# Editing a minibinder against glucose-inhibited division protein B

An aromatic phenylalanine on a β-strand marked the binding site on the target, glucose-inhibited division protein B from Gammaproteobacteria, whose sequence here may represent a single domain. Around it lay a histidine, a tryptophan, a leucine and several charged side chains. All structures and outcomes below were computed, and none was measured in an experiment.

Target sequence: MKAWTSGLLVLALLGCGDQAPREAPLQMLVADPGSFDGQRVATQGVVRHFEAPLHYWIEDAALNRVELFPREAAAPLLGREVRVVGTFRYAPGVGRSLSLETIRPLAAE

Starting binder, 77 residues: SYEELVREAVESGDRELVYRVFDILDYYARMGVLDDETVYKVFQLFLDYFVNNGLENSPEFKKAKERIKKARKALSQ

Predicted complex (target, then binder):
């Protein structure tokens, strides 16, 4: 009886982990940010920044933008087209951000 | 400089001031007073402000995007 309960708990723990991030182009994150708030997402774009105040964002050709955190993860990829995975946050009056889990260039060179 | 003027406005916490400075620089851009590099830098600051403050439903936001895209294209030639 304990073995069945322990087995169910193990399966429940494995089943509770995040599997694949939700794929969302920047256009979708900008158009309906509330539906992605708090979710792990994957998206792509070009890393841009301002220096004063220092901050980084990812953007597409239509200038849809999501801020990237932490800066230390985004800074090495400045000017590169990247794929990012992270936790998306949106608050009215504050904006859209992504807490980076991974960031990698899409194209070599 | 125009970049410093806009930066002071967006950092002021005074939203009305931001829109007044926007209108002035939009007018200067229409009249050809600003070169493409200045247009690009200035309207990038405005766009960043609008995005970060949830002000993406305004005609000023649309104008800023249009001016950035045009300036970026002109600078890439």
């Amino acid at each position: 009886m304990k073995a069945w309960t322990s087995g169910l708990l193990v399966l429940a723990l494995l089943g509770c982990g995040d599997q694949a991030p939700r794929e969302a182009p920047l256009q979708m994150l900008v158009a309906d940010p509330g539906s992605f708030d708090g979710q792990r997402v994957a998206t792509q774009g070009v890393v841009r920044h301002f220096e004063a105040p220092l901050h980084y964002w990812i953007e597409d050709a239509a200038l849809n933008r999501v801020e990237l955190f932490p800066r230390e993860a985004a800074a090495p990829l400045l000017g590169r087209e990247v794929r990012v995975v992270g936790t998306f946050r949106y608050a009215p009056g504050v904006g859209r951000s992504l807490s980076l889990e991974t960031i990698r260039p899409l194209a070599a060179e | 400089s125009y970049e410093e003027l806009v930066r002071e406005a967006v950092e002021s916490g005074d939203r009305e001031l931001v829109y007044r400075v926007f209108d002035i620089l939009d007018y200067y851009a229409r009249m050809g007073v600003l070169d493409d590099e200045t247009v690009y830098k200035v309207f990038q600051l405005f766009l960043d402000y609008f995005v970060n403050n949830g002000l993406e439903n305004s005609p000023e936001f649309k104008k800023a995007k249009e001016r950035i895209k045009k300036a970026r294209k002109a600078l890439s030639q």

In the starting model, the binder's third helix lay against target Phe50, His55, Leu63 and Arg65. The following loop reached target Arg96, and the fourth helix met target Ala62, Leu63 and Glu59. Each variant carried one edit to the binder and was compared with the best design so far.

## Q44L

Q44L was predicted to be detrimental to binding, relative to the starting design. Binder Gln44, in the third helix, had rested against target Phe50 and hydrogen-bonded to target Arg65. With leucine, the binder could not be placed reliably. Leucine can cover an aromatic ring but cannot accept a hydrogen bond, so the arginine probably lost a useful partner.

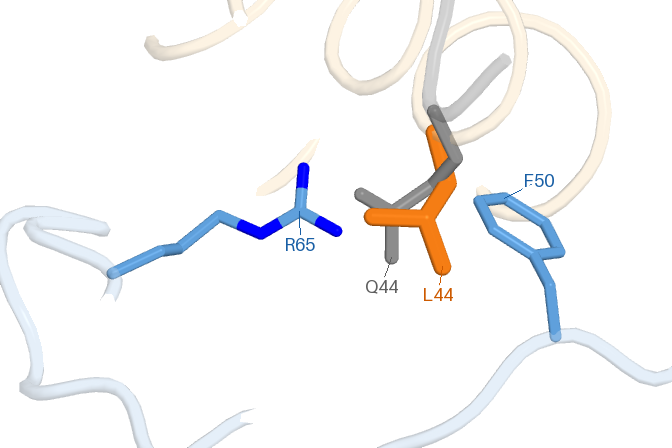
Q44L beside target Phe50 and Arg65, with the old side chain in gray, the new one in orange and target residues in blue. Only one of the repeated predictions is pictured each time, with dashes for its possible hydrogen bonds; only those that persist from model to model count as bonds in the text.

## N52S

With N52S, predicted affinity fell sharply. Binder Asn52, late in the third helix, had only grazed target His55, Glu67 and the stretch from Gly93 to Gly95. The shorter serine left no dependable model of the complex. Such light contacts did not explain so large a loss.

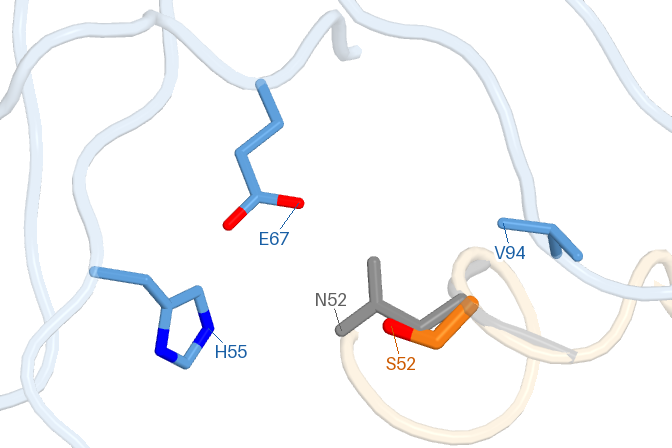
N52S laid onto the earlier design's pose, near target His55, Glu67 and Val94.

## N52E

Under the N52E variant, the modelled interaction was strongly disfavoured, and the binding mode became uncertain. Glutamate is longer than asparagine and would bring a negative charge near target Glu67. Repulsion was plausible, but uncharged serine had also fared badly, which suggested that losing the asparagine mattered in itself.

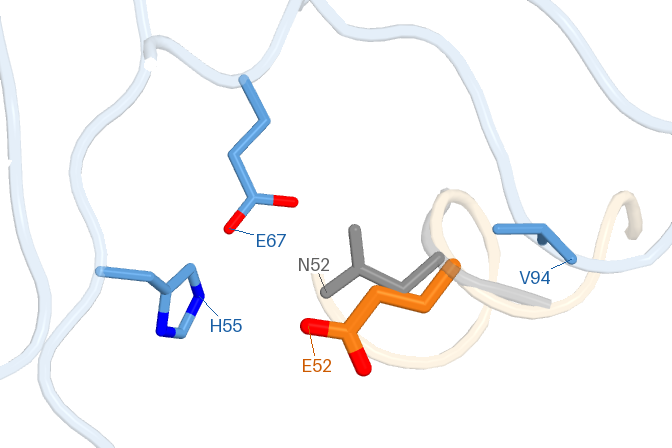
N52E superimposed on the earlier pose, with target His55, Glu67 and Val94.

## R72K

R72K was likely to be very detrimental to binding. Binder Arg72, in the fourth helix, had formed a salt bridge with target Glu59 while sitting near the like charges of target Arg48 and Arg65. Lysine kept the charge, yet gave no trustworthy pose. The reach and flat, hydrogen-bonding guanidinium group of arginine may have been needed to engage the glutamate.

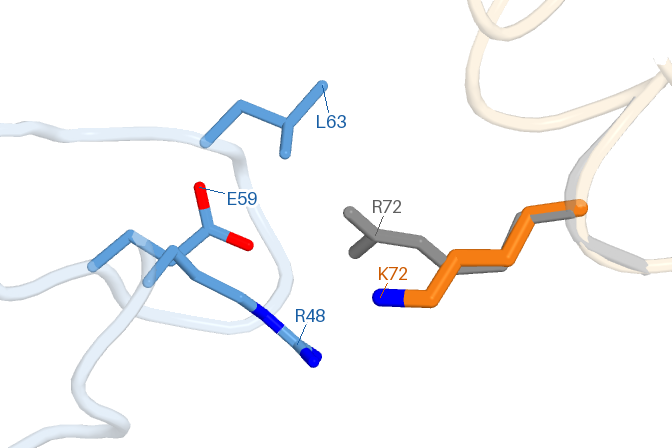
R72K placed on the earlier pose, among target Arg48, Glu59 and Leu63.

## D48I

With D48I, computed affinity stayed about where it was. Binder Asp48, in the third helix, had touched target Phe50 and His55 and hydrogen-bonded to the histidine. Isoleucine gave up that bond but still touched both rings and reached target Trp57, as binder Gln44 now did too. Extra nonpolar contact may have offset the lost bond. The edit was not kept.

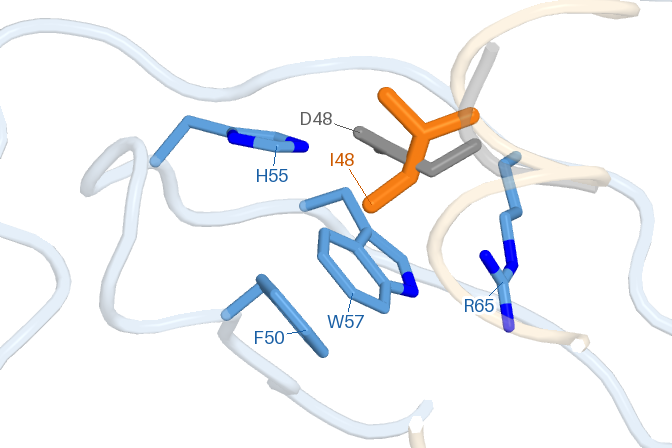
D48I with target Phe50, His55, Trp57 and Arg65.

## E11R

Under the E11R variant, the predicted interaction was essentially unaffected. Binder Glu11, in the first helix, had just brushed target Ala52 and Pro53, and arginine made no persistent contact. A position so peripheral apparently tolerated either charge. The starting design remained the best so far.

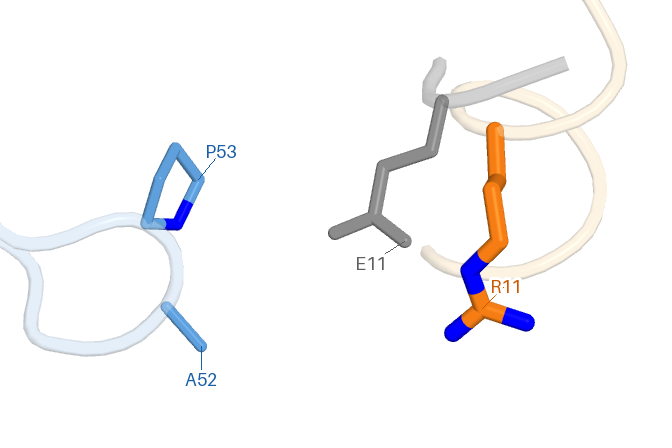
E11R near target Ala52 and Pro53.

## K69Y

K69Y was expected to be highly detrimental to binding. Binder Lys69, in the fourth helix, had lain against target Ala62 and Leu63, a nonpolar patch suited to the hydrocarbon part of its side chain. Tyrosine yielded no settled arrangement of the complex. Its broad, rigid ring may have fitted poorly where a flexible chain had been.

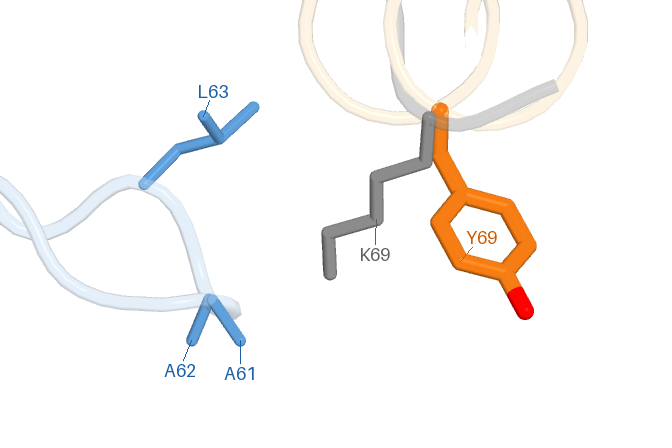
K69Y overlaid on the earlier pose, beside target Ala61, Ala62 and Leu63.

## N52K

With N52K, modelled affinity dropped steeply, and no reliable docking emerged. Lysine might have paired with target Glu67, which binder Asn52 had only skimmed, but no benefit appeared. Small, acidic and basic replacements had now all fared badly. Asparagine may have supported the local backbone shape near the helix end, although the contacts could not establish this.

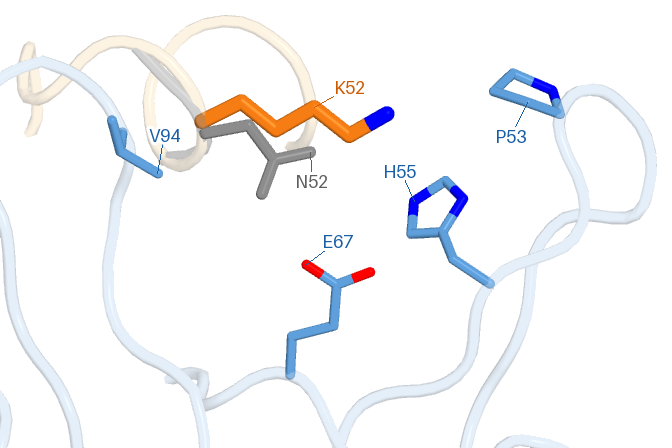
N52K laid onto the earlier pose, with target Pro53, His55, Glu67 and Val94.

## R72W

Under the R72W variant, binding was predicted to be heavily disfavoured, with no convincing placement of the binder. Tryptophan removed the positive charge near target Arg48 and Arg65, but could not make the salt bridge to target Glu59. Together with the lysine result, this suggested that neither a flat group nor a positive charge was sufficient alone.

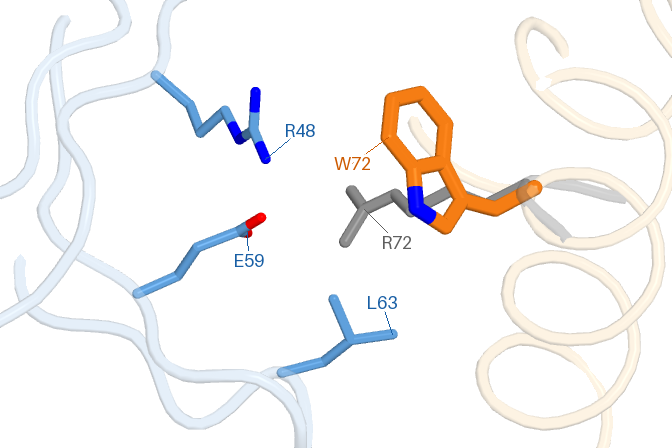
R72W superimposed on the earlier pose, near target Arg48, Glu59 and Leu63.

## D48E

D48E was likely to be severely detrimental to binding. Glutamate kept the charge of binder Asp48 and added one methylene, yet the pose became unreliable. The longer chain may have displaced the carboxylate from target His55 without supplying isoleucine's nonpolar surface. Loss of the hydrogen bond alone was an insufficient explanation, since isoleucine had lost it too.

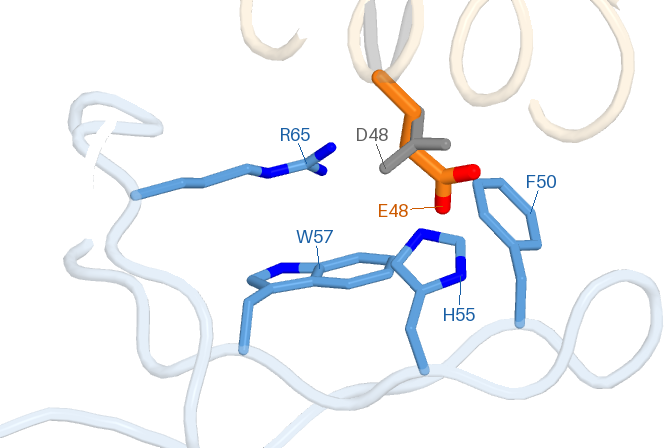
D48E placed on the earlier pose, with target Phe50, His55, Trp57 and Arg65.

## Q44E

With Q44E, predicted affinity rose greatly. Binder Glu44 kept glutamine's contact with target Phe50, and the hydrogen bond to target Arg65 became a salt bridge. The two side chains are nearly the same shape, so the gain probably came from charge pairing. This agreed with the loss seen for leucine, which offered the arginine no polar partner. Q44E was carried forward as the best design so far.

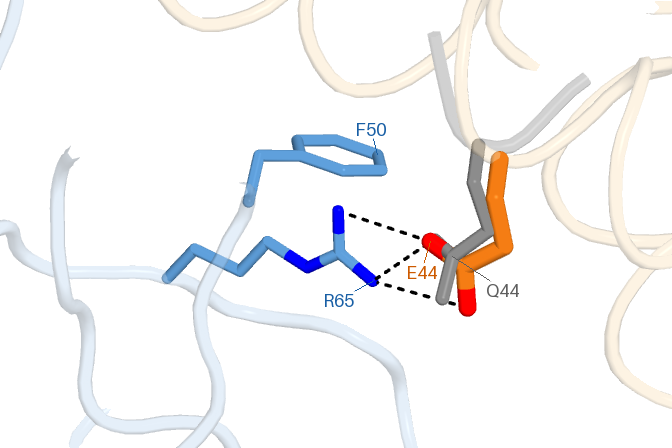
Q44E beside target Phe50 and Arg65.

## K69L

Under the K69L variant, the computed interaction was favoured over Q44E alone. Binder Leu69 stayed against target Leu63 but gave up lysine's contact with target Ala62. Elsewhere, binder Tyr40 gained a hydrogen bond to target Arg48. A compact aliphatic side chain seemed to suit this patch better than charged lysine or bulky tyrosine, though the new bond may also have contributed. The best design so far became Q44E/K69L.

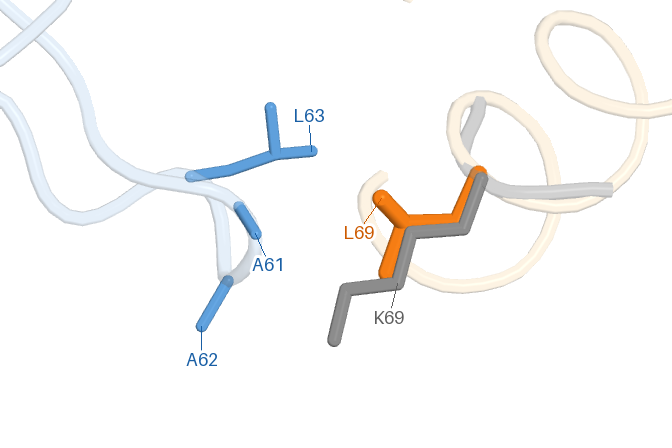
K69L next to target Ala61, Ala62 and Leu63.

## D48T

D48T was predicted to be detrimental relative to Q44E/K69L. Binder Thr48 preserved the hydrogen bond to target His55 but lost aspartate's packing against that ring and target Phe50. Binder Arg7, Lys41 and Glu44 gained contact with target Ala52, Phe50 and Trp57, respectively. Meanwhile, binder Tyr40 lost its bond to target Arg48, and binder Leu47 left target Leu63. The hydrogen bond at position 48 apparently could not compensate for these losses.

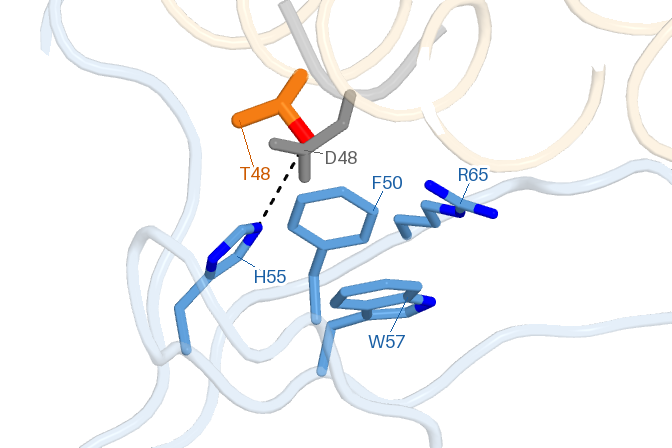
D48T among target Phe50, His55, Trp57 and Arg65.

## K65R

With K65R, expected affinity fell. Binder Lys65, in the fourth helix, had leaned on target Leu63, and arginine did the same. The contacts therefore did not explain the decline. The larger guanidinium group may have been harder to accommodate beside a nonpolar residue, and lysine was retained.

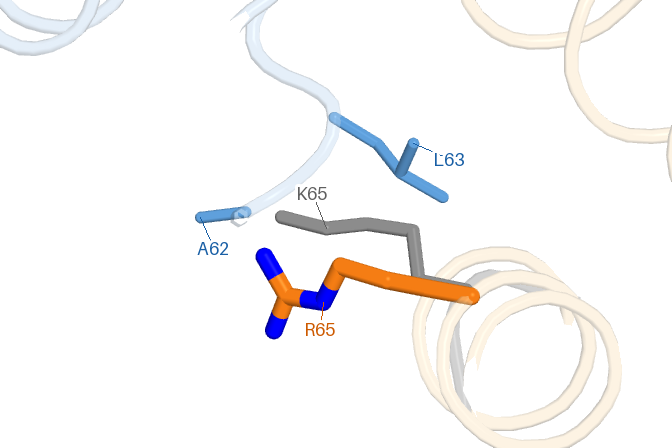
K65R near target Ala62 and Leu63.

## L45I

Under the L45I variant, the modelled interaction was largely unaffected. Binder Leu45, in the third helix, had sat against target Phe50, whereas isoleucine, which branches closer to the backbone, only grazed the ring. This contact seemed to contribute little, perhaps because neighbouring binder residues also covered the phenylalanine. The edit was not adopted.

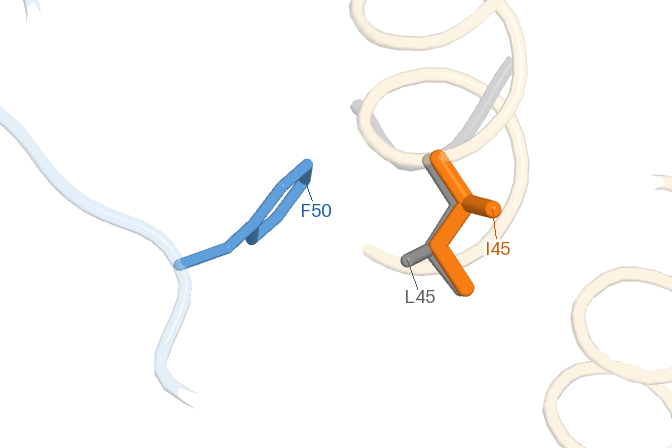
L45I beside target Phe50.

## E56D

E56D was likely to be detrimental to binding. Binder Glu56, in the loop after the third helix, had formed a salt bridge with target Arg96, and aspartate still formed one. The shorter side chain may have strained the geometry, but the contacts showed no clear cause. Glutamate stayed.

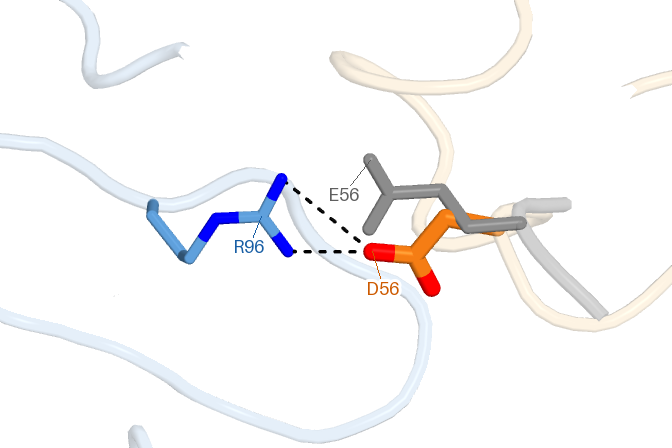
E56D with target Arg96.

## L45M

With L45M, predicted affinity was about unchanged. Flexible methionine made only glancing contact with target Phe50, where binder Leu45 had fitted more closely. Like isoleucine, it suggested that this position tolerated differently shaped hydrophobic side chains. Q44E/K69L remained the best design so far.

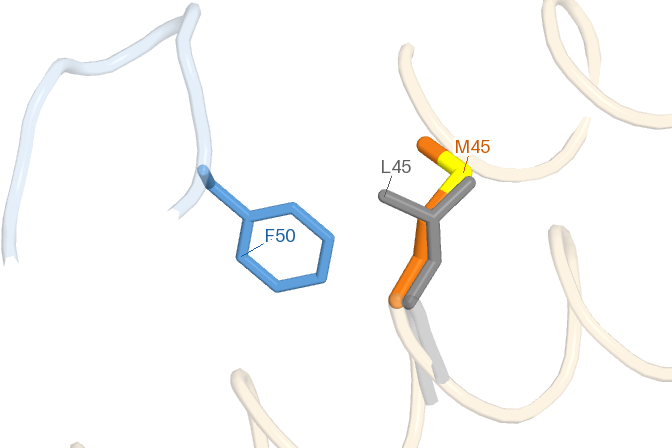
L45M next to target Phe50.

## D48Y

Under the D48Y variant, binding was predicted to be favoured. Binder Tyr48 gave up aspartate's contact with target Phe50 and its hydrogen bond to target His55. It instead lay against target Pro53, His55 and Glu67 and hydrogen-bonded to Glu67. Its ring offered packing surface and its hydroxyl a distant hydrogen-bond donor, a combination that isoleucine, glutamate and threonine all lacked.

Binder Arg7, Lys41 and Glu44 again reached target Ala52, Phe50 and Trp57, while binder Leu47 left target Leu63. The same shifts had accompanied threonine, so the gain more probably came from the tyrosine's own contacts, perhaps helped by binder Tyr40 keeping its bond. D48Y was carried forward.

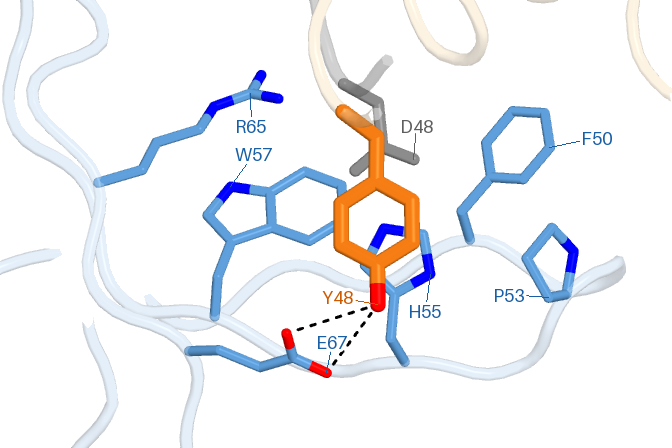
D48Y with target Phe50, Pro53, His55, Trp57, Arg65 and Glu67.

## R72E

R72E was expected to be strongly detrimental relative to Q44E/D48Y/K69L. In that design, binder Arg72 rested against target Arg48 as well as pairing with target Glu59. Glutamate might have attracted target Arg48 and Arg65, but it would repel Glu59, and no credible pose was obtained. As with lysine and tryptophan, arginine's particular fit appeared to outweigh the cost of nearby positive charges.

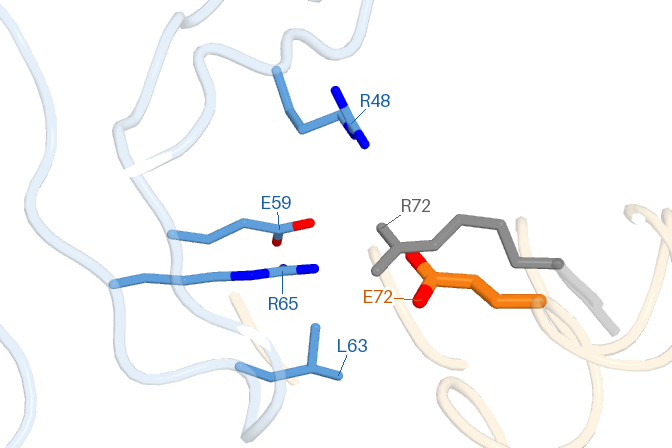
R72E overlaid on the earlier pose, among target Arg48, Glu59, Leu63 and Arg65.

## The resulting design

The best design overall was Q44E/D48Y/K69L. It was predicted to bind far better than the starting design, and its interface was modelled with confidence.

Final binder: SYEELVREAVESGDRELVYRVFDILDYYARMGVLDDETVYKVFELFLYYFVNNGLENSPEFKKAKERILKARKALSQ

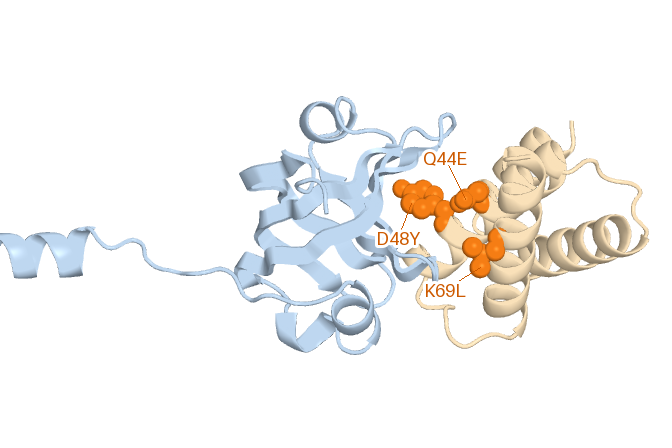
The whole final complex, with the target in pale blue, the binder in pale orange and the side chains that differ from the start as orange spheres.

## What the predictions favoured against this target

On the binder's third helix, the predictions favoured glutamate at 44, pairing with target Arg65 while touching Phe50 and Trp57. At binder position 48 they favoured tyrosine, spanning target Pro53 and His55 to hydrogen-bond with Glu67. Binder position 52 did best as asparagine. In the final model its backbone hydrogen-bonded to that of target Val94, although this did not explain the side-chain preference. In the loop, binder Glu56 supplied the preferred partner for target Arg96.

On the fourth helix, the predictions favoured aliphatic cover for target Leu63, provided by binder Leu69, the unedited Ile68 and the stem of Lys65. That lysine also hydrogen-bonded to the backbone of target Ala62 in the final model. Binder position 72 called for arginine to pair with target Glu59, despite the neighbouring target arginines. Binder position 45 accepted each hydrophobic residue tried, and position 11 accepted either charge.

The binder edits to avoid, by these predictions, were leucine at 44, glutamate or threonine at 48, tyrosine at 69, and every tested replacement of Asn52 or Arg72. Preserving charge was no safeguard: D48E, E56D, K65R and R72K all lowered predicted affinity, suggesting that this site selected for side-chain length and shape as well as charge.